The binder covers a largely helical surface of the DUF2132 domain-containing protein, taking in a short turn between helices and a stretch near the C-terminus. The surface mixes polar and charged side chains with leucines and tyrosines.

Target sequence: MPQEQPNNPLHGITLAQILEQLVQHYGWQELAERIPINCFRSNPSLKSSLTFLRKTPWARERVEGLYLKLRRQTQS

The binder is a nanobody (VHH), numbered sequentially along its chain rather than by an antibody scheme.

Starting design: QWQLVESGGGLVQAGGSLRLSCTASGRTSVGGNMGWYRQTAGNEREWVAFINGLGQIKYADSVKGRFTISRDNAKNTVYLQMNSLKPEDTAVYYCARIFRNLYTGEETHAWGQGTPVTVSS

Modelled complex:
Amino acid sequence: MPQEQPNNPLHGITLAQILEQLVQHYGWQELAERIPINCFRSNPSLKSSLTFLRKTPWARERVEGLYLKLRRQTQS
Amino acid sequence: QWQLVESGGGLVQAGGSLRLSCTASGRTSVGGNMGWYRQTAGNEREWVAFINGLGQIKYADSVKGRFTISRDNAKNTVYLQMNSLKPEDTAVYYCARIFRNLYTGEETHAWGQGTPVTVSS
Repeated sequence: MPQEQPNNPLHGITLAQILEQLVQHYGWQELAERIPINCFRSNPSLKSSLTFLRKTPWARERVEGLYLKLRRQTQS
Repeated sequence: QWQLVESGGGLVQAGGSLRLSCTASGRTSVGGNMGWYRQTAGNEREWVAFINGLGQIKYADSVKGRFTISRDNAKNTVYLQMNSLKPEDTAVYYCARIFRNLYTGEETHAWGQGTPVTVSS
């Protein structure tokens, strides 16, 4: 089925919006526990983390996956 | 499951100060969306203060300039510093972890058990 992309569940949502909402929800500490990358642990910021994620597809996929998981939940 | 424990409430004279603490136990963290609410008998819980994981803070108009929310992630604790207390601040104060459905925008709360505050005139 490569000739037509499936519906993108992240349509209309930027990586910056995804990260901002994850950080608002979890905080940097819990986010780093769930996705253990250095930009979330060492002097974390939205700017530095976005720079890393835009260059690093495997990390971006982890972040997007966590967002989709959170979006499906209404309460922990 | 979230478990939040508030402490620091009590009886204080008008004009006085109290510091409330809210500590999460177990594997839970106060590093995300957290809030303070208060409730008087016969009324709905009233939002007081909010802090999110980015450190952005908001207050209800009735407490601005008098109350300060803060967080110590190392102690897994959120604080509410209440200065210049008035009799109308008398209530049971609740800490909450706030969960917002990122698709629908609906909010749900994991509440603590509350800590009573009485401000005498």

All structures and binding effects here are computed, not observed. Each design makes one substitution in the running best, initially the starting design, and is compared with it.

Binder L102, in CDR3, rests against target Y67, L70 and R71. If L102F were adopted, would it be worth keeping?

Result: Yes, predicted binding improves, and L102F joins the running best. The phenylalanine keeps target Y67 and L70 and trades R71 for Q21. Its broader ring probably fills this partly hydrophobic patch more fully.

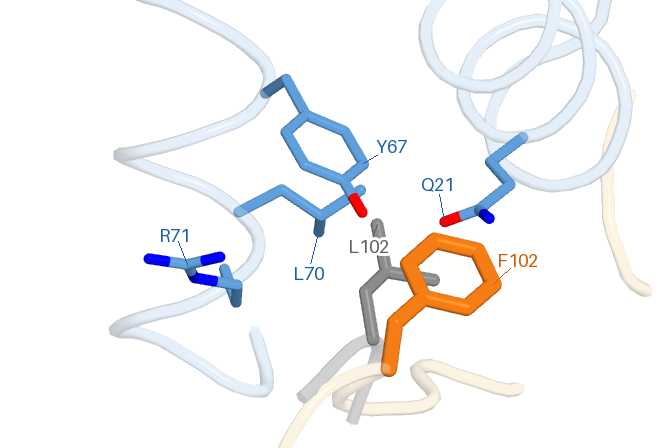
L102F, with the old side chain in gray, the new one in orange, and target Q21, Y67, L70 and R71 in blue. Each close-up shows one of several predicted models, with close polar atoms joined by dashes; the text counts only contacts that most of the models share.

Binder G32, in CDR1, shares a backbone hydrogen bond with target Y26. How would binding shift if the binder took on G32L?

Result: It would likely weaken greatly. The variant has no reliable modelled placement on the target. With the two backbones so close, there may be no room for a side chain.

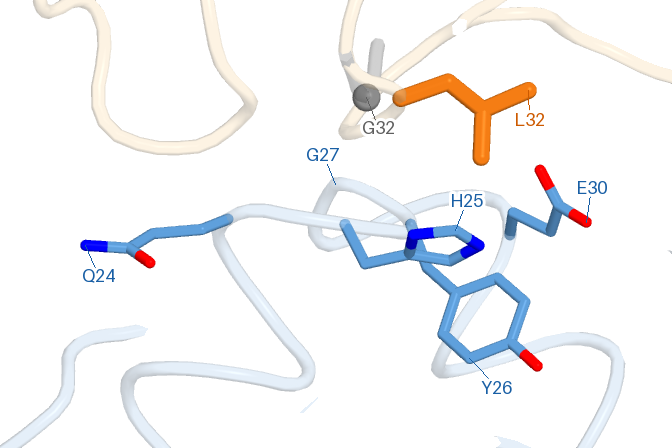
G32L laid onto the earlier design's pose, with target Q24 to G27 and E30.

Binder S29, in CDR1, only grazes target E30. Would the S29I variant bind less well than the running best?

Result: Yes, it is predicted to bind far less well. No dependable binding arrangement emerges, so contacts cannot explain the loss. Isoleucine branches right beside the backbone and might distort the loop.

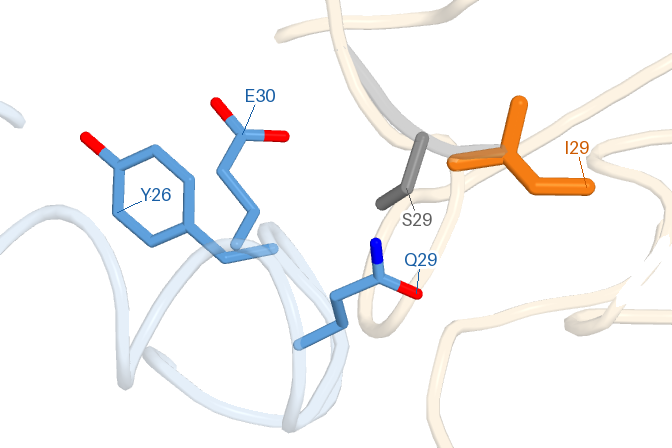
S29I laid onto the earlier design's pose, with target Y26, Q29 and E30.

Consider A110Y, at a binder CDR3 position with no lasting target contact. Does it raise, lower or preserve binding?

Result: It roughly preserves predicted binding and is not carried forward. The tyrosine finds no consistent partner either, which suggests that bulk here adds little to the interface.

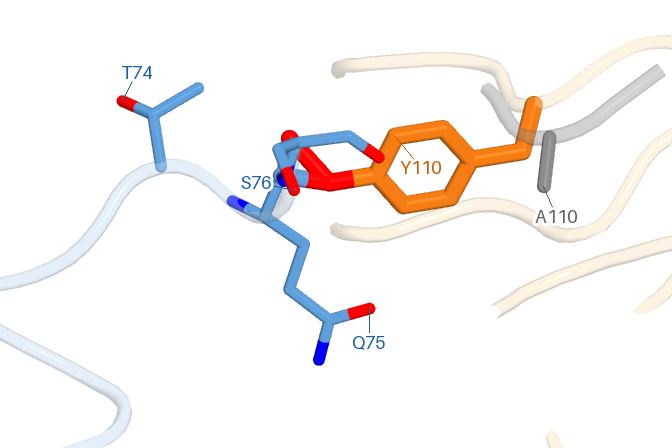
A110Y, with target T74, Q75 and S76.

Binder N101, in CDR3, lies against target T74. Would N101Q be worth keeping for binding purposes?

Result: No, predicted binding declines. The glutamine stays against target T74 and hydrogen-bonds to its backbone, while binder Y103 gains contact with target Q75. However, binder R97 no longer leans on target H25. The longer side chain may shift CDR3 at a cost that the new bond does not repay.

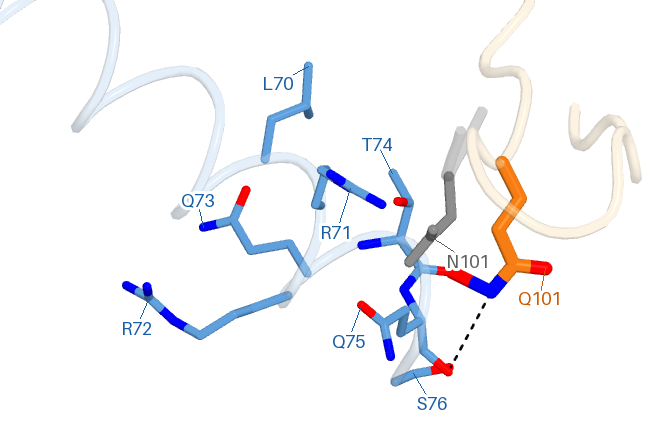
N101Q, with the target stretch from L70 to S76.

Binder S29 makes only glancing contact with target E30. How would binding shift with S29Y?

Result: It is predicted to strengthen, and S29Y joins L102F in the running best. The tyrosine lies along target Q29, E30 and E33 and hydrogen-bonds to E33, although binder R97 loses its packing against target H25. The ring probably covers the carbon portions of these polar side chains while delivering a hydroxyl to a carboxylate.

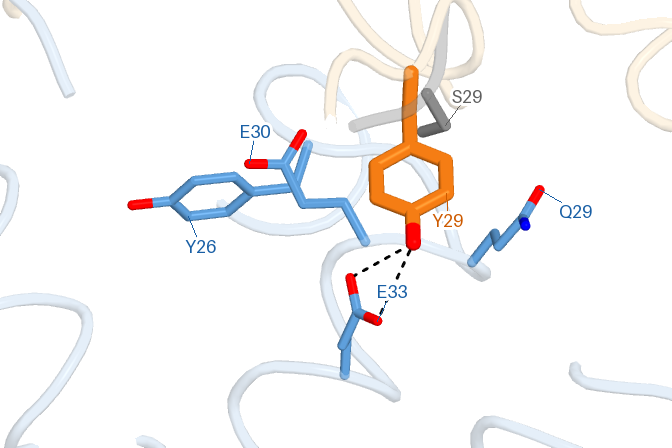
S29Y, with target Y26, Q29, E30 and E33.

Binder G31, in CDR1, brushes target Y26 and G27. Would the G31W variant bind less well than the running best?

Result: Yes, its computed binding is much weaker. The tryptophan reaches target Q29, E30 and E33, and binder R97 settles against target H25 again. But binder G32 loses its backbone bond to target Y26, and binder L54 leaves target L46. The large ring may compete with binder Y29 for the same patch and displace the loop.

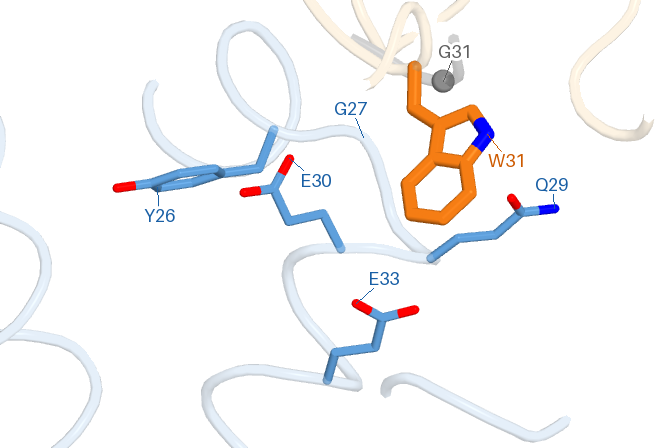
G31W, with target Y26, G27, Q29, E30 and E33.

Consider G53A, at a binder CDR2 glycine whose backbone hydrogen-bonds to that of target Q24. Does it raise, lower or preserve binding?

Result: It lowers predicted binding sharply, and the binder's placement becomes uncertain. Even a methyl group seems too much, perhaps because space is tight or because the loop needs backbone angles that favor glycine.

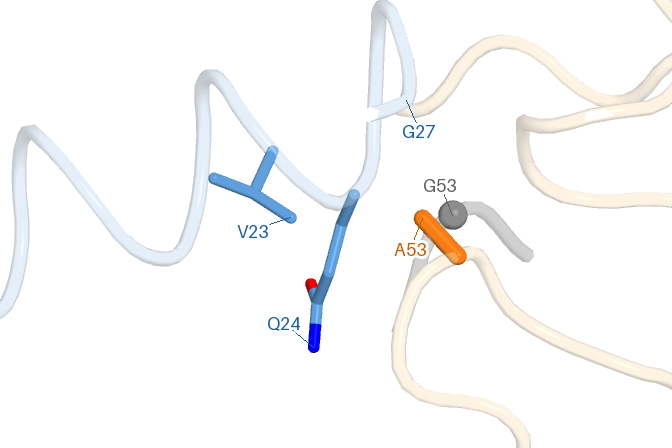
G53A, with target V23, Q24 and G27.

Binder Y29 covers target Q29, E30 and E33 and hydrogen-bonds to E33. If Y29F were adopted, would it be worth keeping?

Result: No, modelled binding declines. The ring still meets target Q29 and E30, but both the contact and the hydrogen bond with E33 disappear. Binder N33 also loses its backbone bond to target Q24. Since only the hydroxyl is removed, that group probably supplies part of tyrosine's advantage.

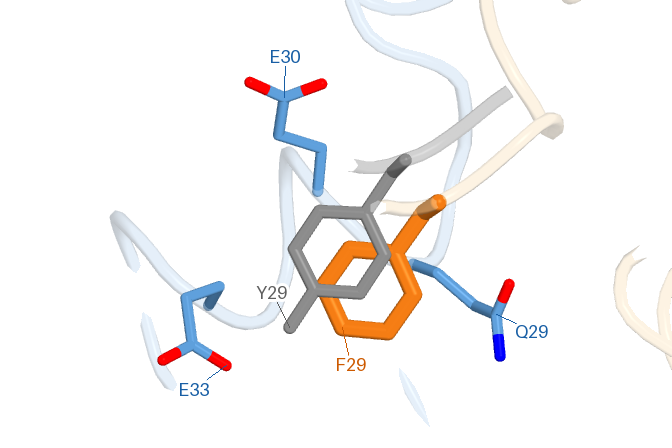
Y29F, with target Q29, E30 and E33.

Binder G53 pairs with the backbone of target Q24. How would binding shift if the binder took on G53K?

Result: It is expected to weaken severely, with no trustworthy model of the complex. Lysine is flexible, but like alanine it adds a carbon next to the backbone, which this position may be unable to accommodate.

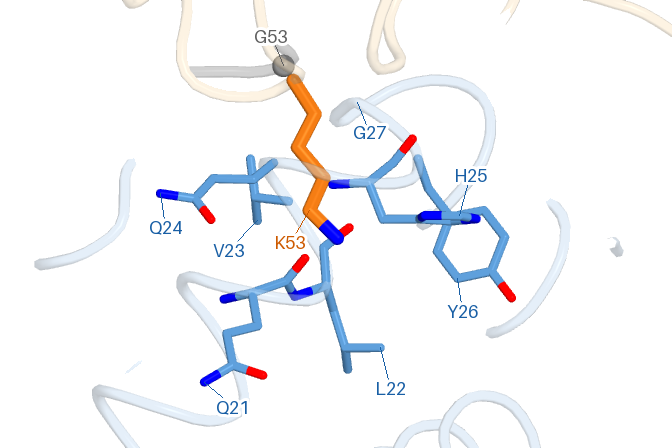
G53K laid onto the earlier design's pose, with target Q21 to G27.

Binder G32 holds target Y26 through a main-chain hydrogen bond. Would the G32H variant bind less well than the running best?

Result: Yes, far less well according to the prediction, which yields no well-defined placement. A polar ring fails as leucine does, pointing to size or backbone shape as the likely problem.

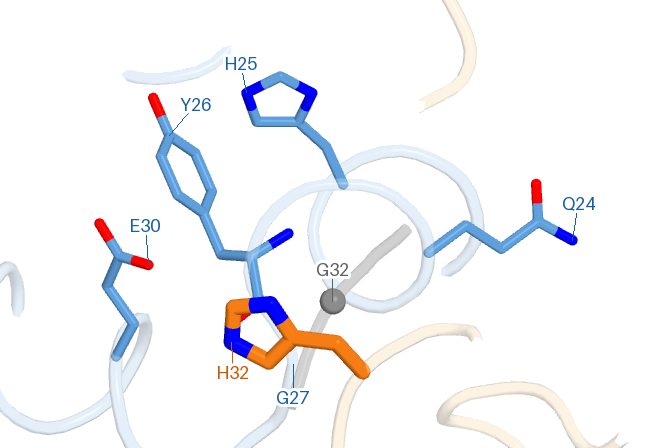
G32H, with target Q24 to G27 and E30.

Consider G53S, which puts a small polar side chain where the binder's backbone bonds to target Q24. Does it raise, lower or preserve binding?

Result: It greatly lowers computed binding and leaves the binding arrangement unresolved. Taken with alanine and lysine, serine suggests that the position needs glycine itself.

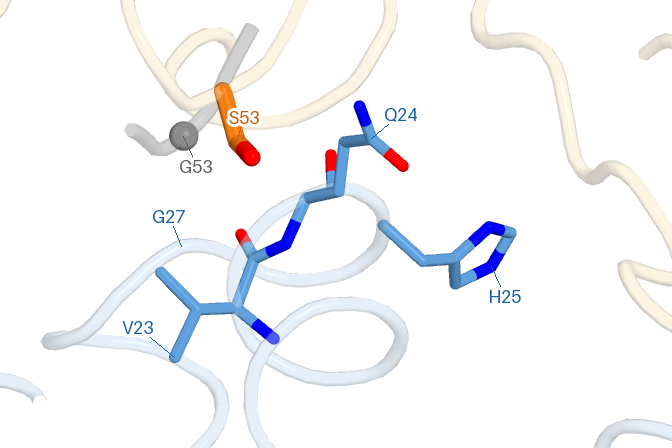
G53S, with target V23, Q24, H25 and G27.

At binder G32, the link to target Y26 runs backbone to backbone. Would G32Q be worth keeping?

Result: No, predicted binding falls steeply, and the variant cannot be reliably positioned. Hydrophobic, aromatic and flexible polar replacements all fare badly here, plausibly because glycine lets CDR1 approach the target's turn closely.

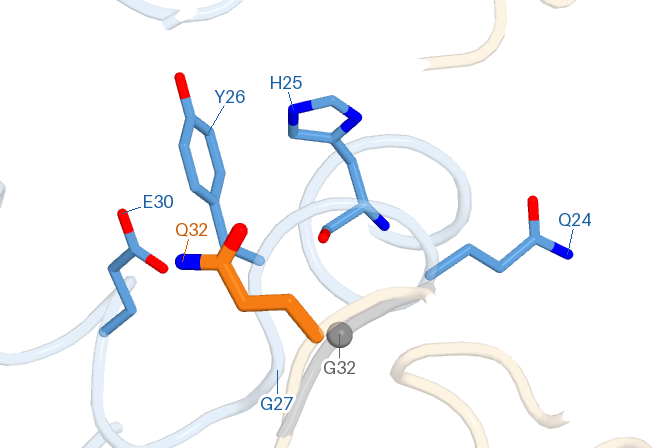
G32Q laid onto the earlier design's pose, with target Q24 to G27 and E30.

Binder L54, in CDR2, nestles among target E20, V23, Q24 and L46. How would binding shift with L54R?

Result: It would likely weaken greatly. The arginine keeps the same modelled neighbors and adds a salt bridge to target E20, while binder Y103 gains a hydrogen bond to target R71. These contacts do not explain the loss. One possibility is that drawing a charge out of water beside the target's nonpolar V23 and L46 costs more than the salt bridge returns.

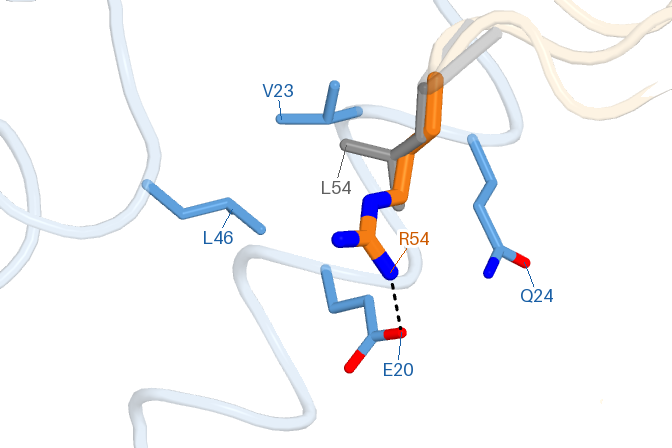
L54R, with target E20, V23, Q24 and L46.

Binder R100, in CDR3, just skims target H25. Would the R100W variant bind less well than the running best?

Result: Yes, it is predicted to bind less well. Tryptophan makes the same marginal contact, so the interface offers no clear reason. Arginine might help indirectly, through its charge or the shape of the loop.

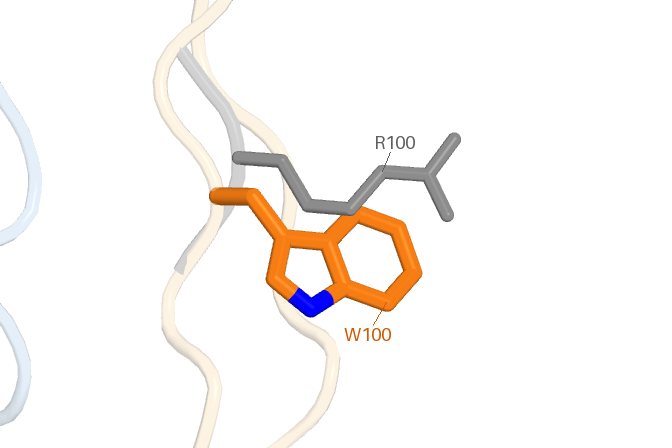
R100W, with no target residue close enough to be drawn.

Consider F99D, which replaces a binder CDR3 ring lying against target H25 and Q75. Does it raise, lower or preserve binding?

Result: It lowers predicted binding. The aspartate touches and hydrogen-bonds to target H25 but no longer reaches Q75, and binder R97 loses its bond to the backbone of target H25. A small acid covers less surface than the ring and may also pull nearby binder R97 out of position.

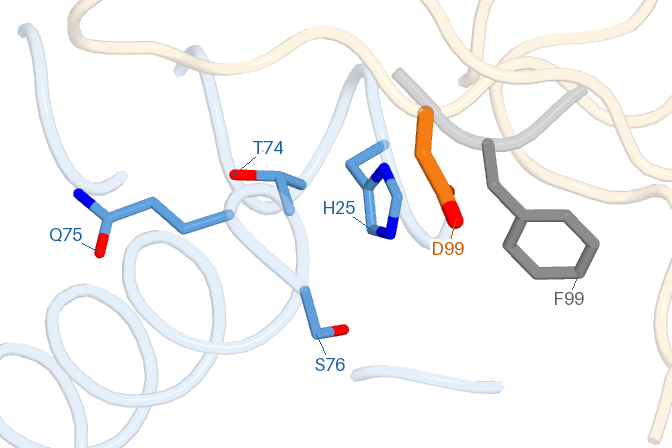
F99D, with target H25, T74, Q75 and S76.

Binder Y103, in CDR3, leans on target R71. If Y103R were adopted, would it be worth keeping?

Result: Yes, predicted binding improves greatly, and Y103R joins the running best. The arginine still lies against target R71, despite their like charges. Elsewhere, binder N101 meets target Q73, binder F102 forms a backbone bond with target L70, and binder T108 rests on target T74, while binder N33 loses its backbone bond to target Q24. The gain may come from a closer seating of CDR3 as a whole, since the arginine itself finds no new partner.

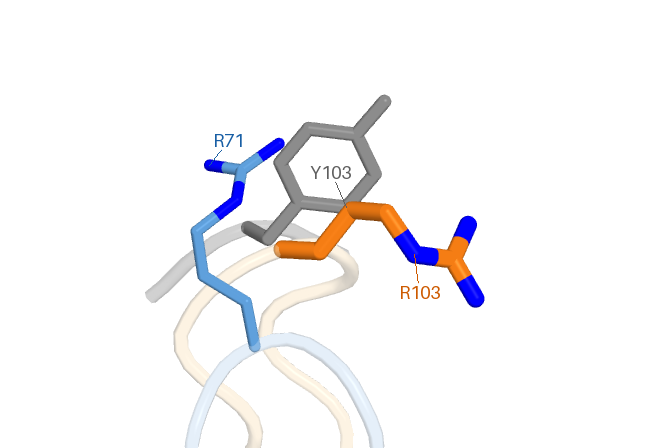
Y103R, with target R71.

Binder N52, in CDR2, sits against target Q24. Would the N52Q variant bind less well than the running best?

Result: Yes, its modelled binding is far weaker. The glutamine remains against target Q24, which gains hydrogen bonds with the backbones of binder N33, G53 and L54. However, binder F102 loses contact with target L22, and binder T108 with target T74. The extra length may tilt the binder toward CDR2 at the expense of CDR3.

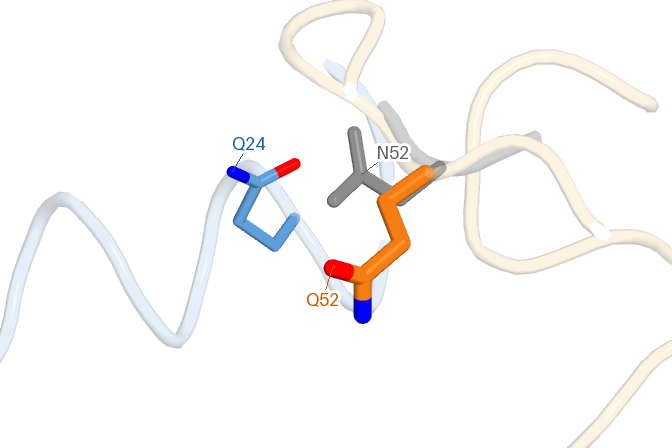
N52Q, with target Q24.

The best design in the series carries S29Y, L102F and Y103R. It is predicted to bind far better than the starting design, with a confidently modelled interface.

Final design: QWQLVESGGGLVQAGGSLRLSCTASGRTYVGGNMGWYRQTAGNEREWVAFINGLGQIKYADSVKGRFTISRDNAKNTVYLQMNSLKPEDTAVYYCARIFRNFRTGEETHAWGQGTPVTVSS

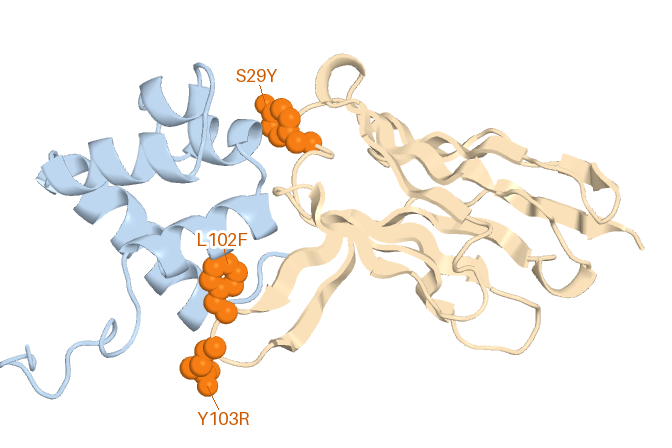
The whole final complex, with the target in pale blue, the binder in pale orange and the side chains that differ from the start as orange spheres.

What does this target want from a binder? The predictions favor a close backbone fit against target Q24, H25 and Y26, made by binder G53, N33 and G32 respectively. Both glycines appear essential, and the neighboring binder G31 and N52 fare much better than the larger replacements tried.

Around that center, the predictions favor tyrosine at binder position 29, with its hydroxyl reaching target E33, and leucine at binder position 54, beside target V23 and L46. In CDR3 they favor phenylalanine at 99 against target H25, phenylalanine at 102 against target Y67 and L70, and arginine at 100 and 103, where the benefit seems indirect. Binder N101 suits the target's C-terminal stretch better than glutamine does. Binder R97, though never varied, bonds to the backbone of target H25 and forms a salt bridge with target E30 in the final model.

The predictions disfavor side chains at binder positions 32 and 53, isoleucine at 29, tryptophan at 31, and the charged replacements tried at 54 and 99. They also caution against judging a substitution by one new hydrogen bond or salt bridge: N101Q, L54R and F99D each add one, and each lowers predicted binding.